# Side-chain requirements of a minibinder against a Dyadobacter BON domain-containing protein

A loop cysteine, flanked by an aspartate and a leucine, marks the site considered here on a BON domain-containing protein from Dyadobacter. Nearby helices add a largely polar surface.

Target sequence: MDLSQPSENAEVDSELAERVSEILHGDCLIDTAKISVRVLNRTVYLEGAVNSENERNVAFQDATNIFGVRNVVNYLTFPCPYLRGSRM

Starting minibinder, 65 residues: SSYEERAKAVLERFERTGRFSDEDRRFFADFEGHLKRLLKSGESEELMRLHPYYRRMRELLRAAA

This is the structural model for those sequences.
């Protein structure tokens, strides 16, 4: 903690992380099995994988609309639509 | 009417009454199905336009339960 990035309020960040996770898990449009949520100084970091670009965008929208979130950094990945399951 | 118009009407009615009717709950289920179809079809603009209404209704339905 002492040499890490200073936290303004670790309890607020912990509560935000729980709320973000709850919102994502409750959204029927998002497969959350491979999503990891981290929060530092009210910045939300979305990490891992989803099944489509739409899911990535929905997850971002859900996170940005939570009261108390300052920023969202979207590191979620997804398969390319034209390469997933396609044959020429 | 469009899903957007129907969703707005449900949310406006909730603001006045504090309640979701059985008809509103049936609409919500139909709306979820529609959004899942948009997700699979890749209709990103329409999905993102409608998603805020879904998110708001979902929040209110869970709080009312």
């Amino acid at each position: 903690m002492d040499l890490s990035q200073p936290s303004e309020n670790a309890e607020v960040d912990s509560e935000l992380a729980e709320r973000v996770s709850e919102i994502l898990h409750g959204d029927c449009l998002i497969d959350t099995a491979k999503i990891s949520v981290r929060v530092l100084n009210r910045t939300v970091y979305l990490e891992g994988a989803v099944n489509s670009e739409n899911e990535r965008n929905v997850a971002f929208q859900d996170a940005t609309n939570i009261f108390g979130v300052r920023n969202v950094v979207n590191y979620l990945t997804f398969p390319c639509p034209y390469l997933r399951g396609s044959r020429m | 009417s469009s899903y957007e118009e129907r969703a707005k009407a449900v949310l406006e009615r909730f603001e006045r009454t504090g309640r979701f009717s059985d008809e509103d709950r049936r609409f919500f289920a139909d709306f979820e199905g529609h959004l899942k179809r948009l997700l699979k079809s890749g209709e990103s603009e329409e999905l993102m336009r409608l998603h805020p209404y879904y998110r708001r209704m979902r929040e209110l339905l869970r709080a009312a339960a």

The binder's second and third helices face the target's Cys28 loop and its helical stretch from Asn54 to Asn65. Each step alters the current lead, the best design so far, and every change is in the binder. All structures and all verdicts on binding are computed rather than measured.

## 1. Met48→Leu/Tyr54→Ile

In helix 3, Met48 lies against target Asn57, Val58 and Gln61, while Tyr54 contacts target Cys28 and Leu29 and hydrogen-bonds to the Cys28 backbone. The likely effect of the pair is that predicted binding gets neither stronger nor weaker. Leu48 keeps the same neighbours, but Ile54 has no steady contact. Gains elsewhere, including a hydrogen bond from binder His51 to target Asp62, may compensate. The starting design remains the current lead.

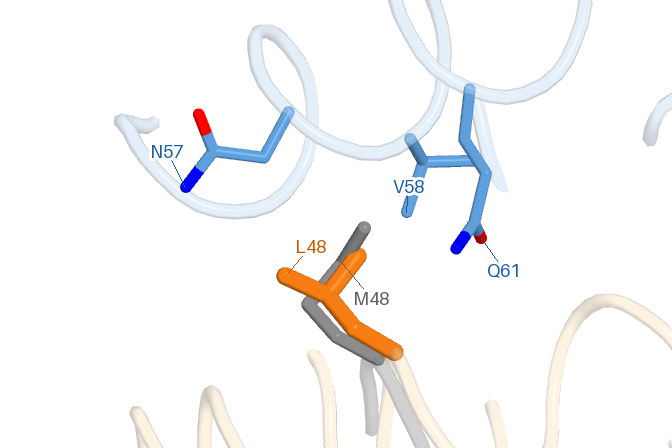
Met48→Leu, with the old side chain gray, the new one orange, and target Asn57, Val58 and Gln61 blue. Here and below, any dashes link polar atoms that lie close in one sampled model; the text goes by what most predictions agree on, which may be fewer bonds.

## 2. Phe28→Tyr/Ser44→Ala

Phe28 in helix 2 has no lasting target contact, whereas Ser44 in helix 3 hydrogen-bonds to target Asn54. If these changes are introduced, the computed verdict is impairment. Tyr28 gains no partner, Ala44 only grazes Asn54, and binder Tyr54 loses target Cys28. The missing serine hydroxyl is a plausible cause, though it is not tested alone.

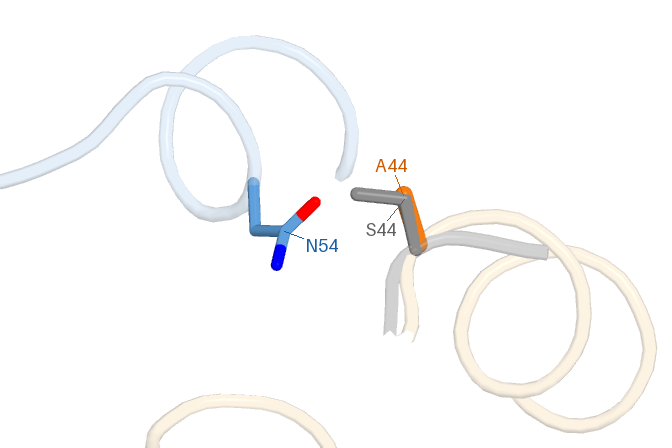
Ser44→Ala beside target Asn54.

## 3. Glu32→Phe/Leu35→Val/Leu39→Asn

Along helix 2, Glu32 meets target Cys28, Leu35 meets target Leu29, and Leu39 spans target Leu29, Asn54 and Glu55. Swapping in all three is expected to leave a far weaker binder. Phe32 loses contact, Val35 retains Leu29, and Asn39 touches Leu29 and forms backbone hydrogen bonds with it and Asn54. These bonds may be poor compensation for lost hydrophobic surface.

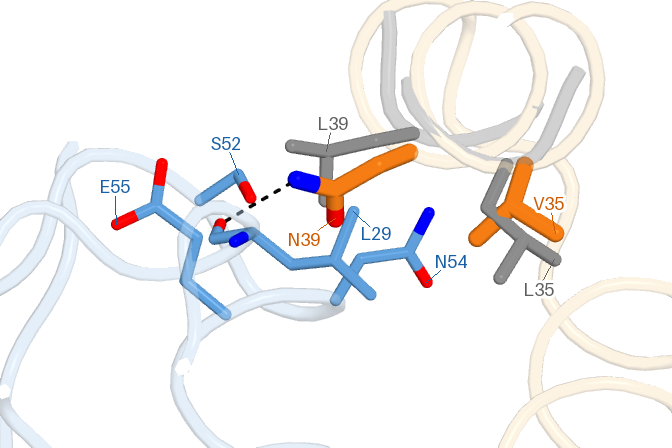
Leu39→Asn and Leu35→Val with target Leu29, Ser52, Asn54 and Glu55.

## 4. Leu39→Phe/Arg58→Lys

Leu39 bridges the target's loop and helix, and Arg58 in helix 3 hydrogen-bonds to the backbone of target Gly26. In this variant, modelled recognition is much poorer than in the current lead. The binder cannot be placed reliably, so contacts offer no explanation. The ring may be too bulky, or lysine may lack arginine's reach.

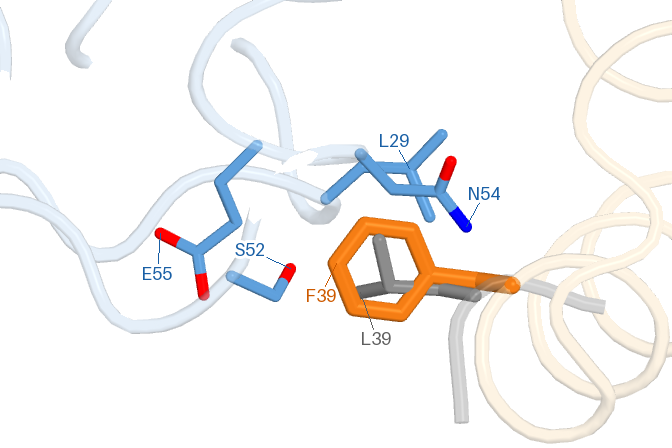
Leu39→Phe with target Leu29, Ser52, Asn54 and Glu55.

## 5. His51→Gln

His51 in helix 3 hydrogen-bonds to target Asp27 and Gln61 and rests on Val58. According to the structural model, glutamine greatly decreases binding. It keeps Val58 but exchanges those bonds for one to target Asp62, and binder Tyr54 loses its bond to target Cys28. This single change suggests that the rigid imidazole links loop and helix in a way a flexible amide cannot.

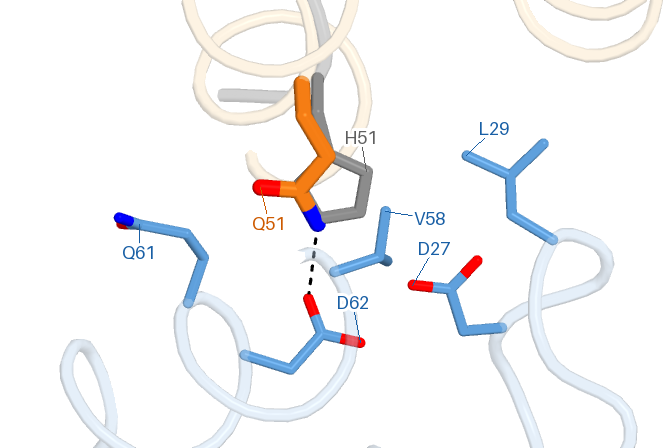
His51→Gln among target Asp27, Leu29, Val58, Gln61 and Asp62.

## 6. Leu39→Val/Leu47→Gly

Both leucines touch target Asn54, from helices 2 and 3 respectively. The likely effect of shortening them is that predicted binding gets much weaker. No dependable complex emerges. Valine may leave a gap, and glycine may both remove packing and destabilize its helix.

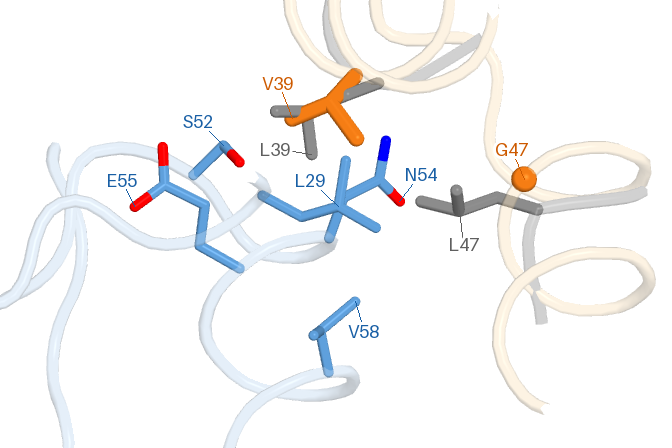
Leu39→Val/Leu47→Gly near target Leu29, Asn54, Glu55 and Val58.

## 7. Glu32→Tyr/His51→Tyr/Arg62→Leu

Glu32 touches target Cys28, His51 links target Asp27 and Gln61, and Arg62, late in helix 3, has no steady partner. If all three are replaced, the computed verdict is severe impairment. Tyr32 reaches target Cys28 and Leu29, and Tyr51 bonds to target Asp27 and Asp62, but binder Lys36, Leu39 and Tyr54 each lose an interaction. The larger rings may make their contacts by displacing neighbours.

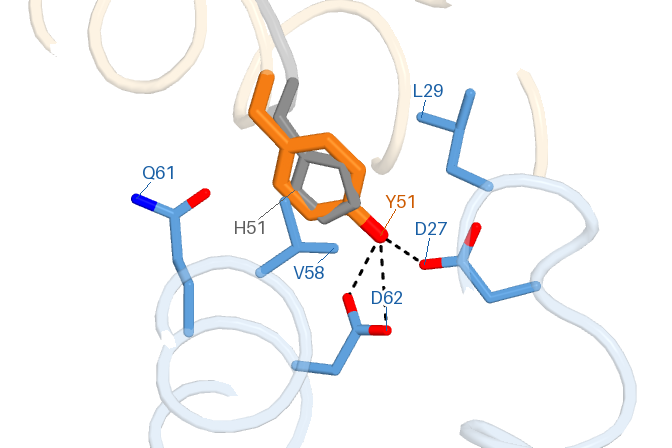
His51→Tyr among target Asp27, Leu29, Val58, Gln61 and Asp62.

## 8. Leu39→Phe

Leu39, seated against target Leu29, Asn54 and Glu55, now changes alone. Swapping in phenylalanine is predicted to leave a far weaker binder. Again no reliable arrangement is found. This change could by itself account for step 4, and it suggests that the position demands a particular shape as well as hydrophobicity.

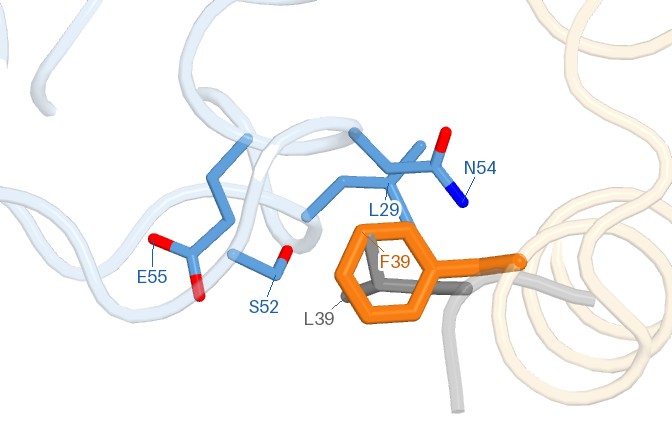
Leu39→Phe beside target Leu29, Ser52, Asn54 and Glu55.

## 9. Leu35→Tyr/Leu38→Ser/Leu39→Val

In helix 2, Leu35 and Leu39 share target Leu29, while Leu38 brushes target Asn54. In this variant, modelled recognition is far poorer than in the current lead. The binder's placement becomes uncertain. Disruption of the leucine face is a reasonable inference, although no one change can be blamed.

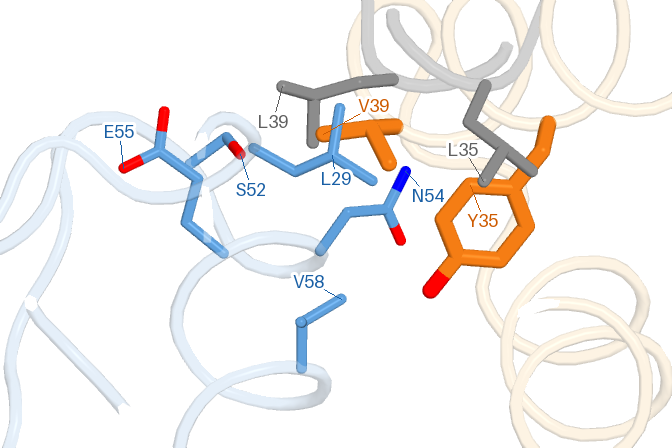
Leu39→Val and Leu35→Tyr near target Leu29, Asn54, Glu55 and Val58.

## 10. Ser41→Ala

Ser41, near the end of helix 2, makes no persistent target contact. According to the structural model, alanine increases binding, and the variant becomes the current lead. Ala41 makes no contact either, so the interface does not explain the gain. Alanine's preference for helices may contribute.

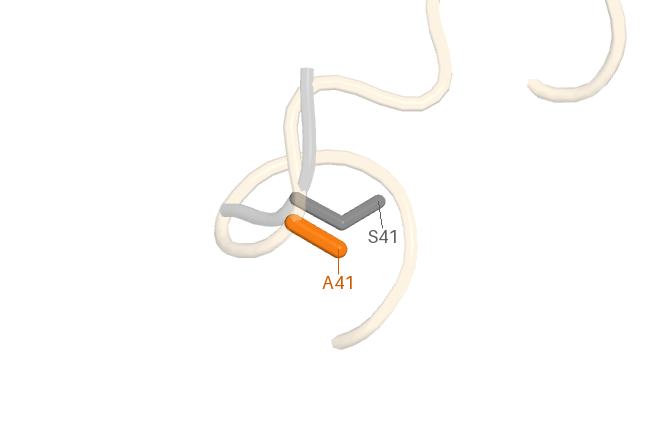
Ser41→Ala, with no target residue near enough to draw.

## 11. Glu32→Tyr/Leu39→Asn/Met48→Tyr

Glu32 and Leu39 both meet the target loop, and Met48 covers target Asn57, Val58 and Gln61. The likely effect of these changes is that predicted binding gets much weaker. There is no trustworthy complex to inspect. As in step 3, a polar residue at position 39 is suspect, but either tyrosine could also interfere.

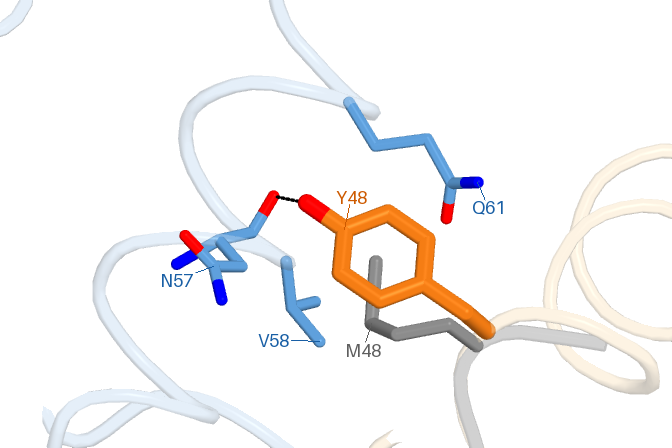
Met48→Tyr against target Asn57, Val58 and Gln61.

## 12. Lys36→Met/Arg58→Asn

Lys36 in helix 2 leans on target Cys28, and Arg58 both covers and hydrogen-bonds to target Gly26. If the pair is introduced, the computed verdict is impairment. Met36 adds target Leu29, while Asn58 keeps the bond but loses the packing, and binder Arg55 loses its bond to target Asn65. Asparagine may be too short to cover the loop.

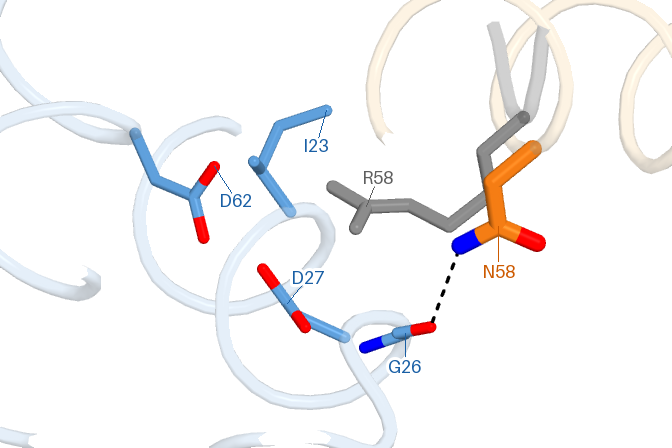
Arg58→Asn with target Ile23, Gly26, Asp27 and Asp62.

## 13. Leu35→Tyr/Glu43→Tyr/Arg62→Tyr

Leu35 contacts target Leu29, Glu43 in the loop before helix 3 skims target Asn54, and Arg62 has no stable partner. Swapping in three tyrosines is expected to leave a much weaker binder. No convincing placement results. Tyr35 also appears in step 9, so crowding at Leu29 is possible but unproven.

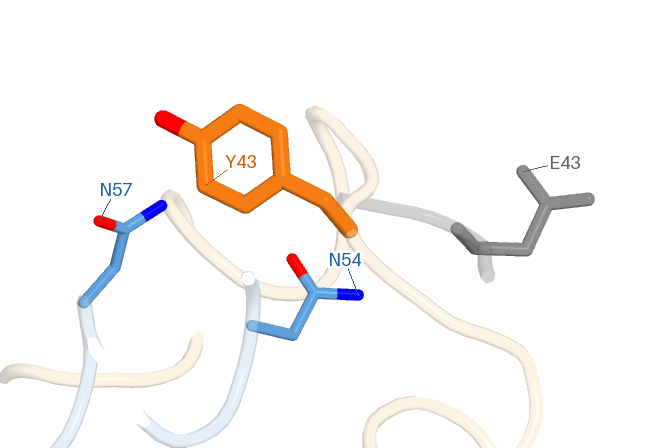
Glu43→Tyr near target Asn54 and Asn57, with the variant overlaid on the earlier design's pose.

## 14. Tyr3→Phe/Met57→Ile/Glu59→Ala

Tyr3 in helix 1 and Met57 and Glu59 in helix 3 all lack steady target contacts. In this variant, modelled recognition improves over the current lead, and all three changes are carried forward. The new residues also stay off the target, and binder Arg55 loses its bond to target Asn65. Contacts do not explain the gain, which may arise within the binder's fold.

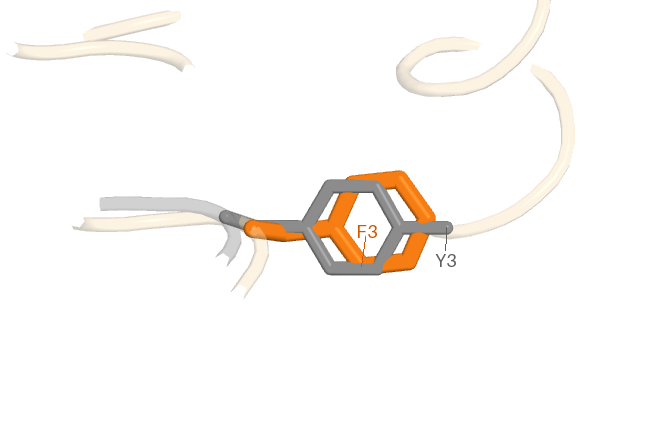
Tyr3→Phe, with no target residue within drawing range.

## 15. Ser44→Leu

Ser44 offers a hydrogen bond to target Asn54. According to the structural model, leucine sharply decreases binding. It only brushes target Asn54 and Asn57, which lose their packing with binder Leu47 and Met48 respectively. Together with step 2, this suggests that the hydroxyl is useful and that added bulk disturbs its neighbours.

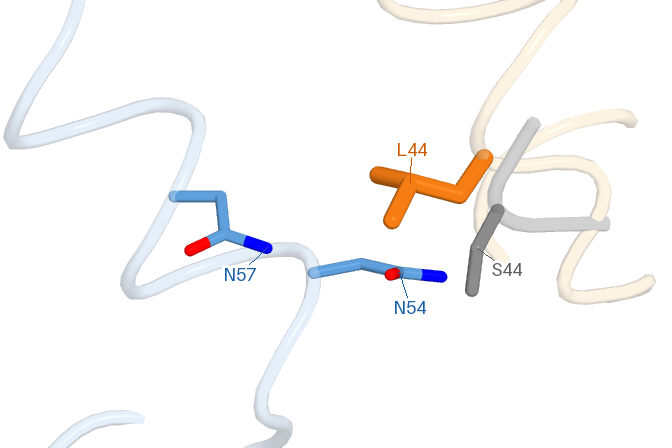
Ser44→Leu beside target Asn54 and Asn57.

## 16. Glu43→Ala/Pro52→Ala

Glu43 grazes target Asn54, and Pro52 in helix 3, initially against target Gln61, has no steady contact in the current lead. The likely effect of two alanines is that predicted binding gets stronger, and both are kept. Neither adds a contact, but binder Tyr54, Arg55 and Arg62 now reach target Asp27, Gln61 and Ile23 respectively. Removing proline may let helix 3 settle closer, while removing glutamate may ease repulsion from an acidic site.

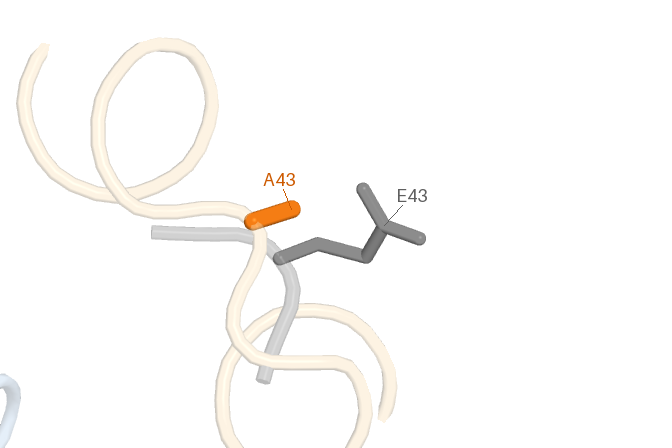
Glu43→Ala, with no target residue close enough to show.

## 17. Ala41→Glu

Ala41, introduced in step 10, has no lasting target contact. If glutamate is introduced, the computed verdict is essentially no change, and the current lead keeps alanine. Glu41 also stays clear of the target. Both residues suit helices better than serine, which may explain their similar standing.

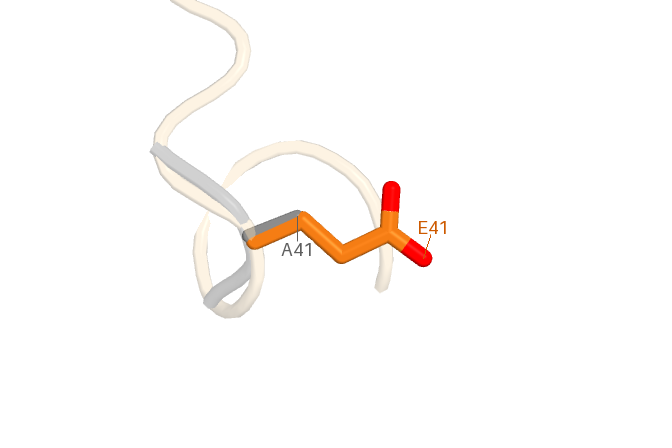
Ala41→Glu, with no target residue near enough to include.

## The resulting design and the target's preferences

The best design carries Tyr3→Phe/Ser41→Ala/Glu43→Ala/Pro52→Ala/Met57→Ile/Glu59→Ala. It is predicted to bind far better than the start, with a confidently modelled interface.

Final sequence: SSFEERAKAVLERFERTGRFSDEDRRFFADFEGHLKRLLKAGASEELMRLHAYYRRIRALLRAAA

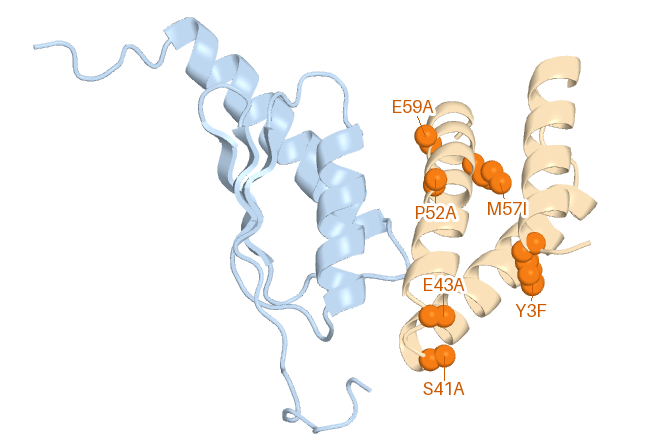
The final complex, with the target pale blue, the binder pale orange, and side chains that differ from the start as orange spheres.

The predictions most clearly favor three binder residues: a leucine at 39 against target Leu29, Asn54 and Glu55, a small hydrogen-bonding serine at 44 for target Asn54, and a histidine at 51 between target Asp27 and Val58. Less direct evidence supports nonpolar side chains at 35, 47 and 48. Binder Glu32, Lys36 and Tyr54 surround target Cys28, although the tyrosine is replaceable in one combination.

Long, basic side chains appear to suit the acidic edge of the site. In the final model, binder Arg58 forms salt bridges with target Asp27 and Asp62, and binder Arg62 forms one with target Glu22.

The predictions disfavor phenylalanine at 39, leucine at 44 and glutamine at 51, and every combination that alters one of these positions also fares worse. They favor preserving this central set while adjusting residues with little or no target contact, notably toward helix-forming alanine and a third helix free of proline.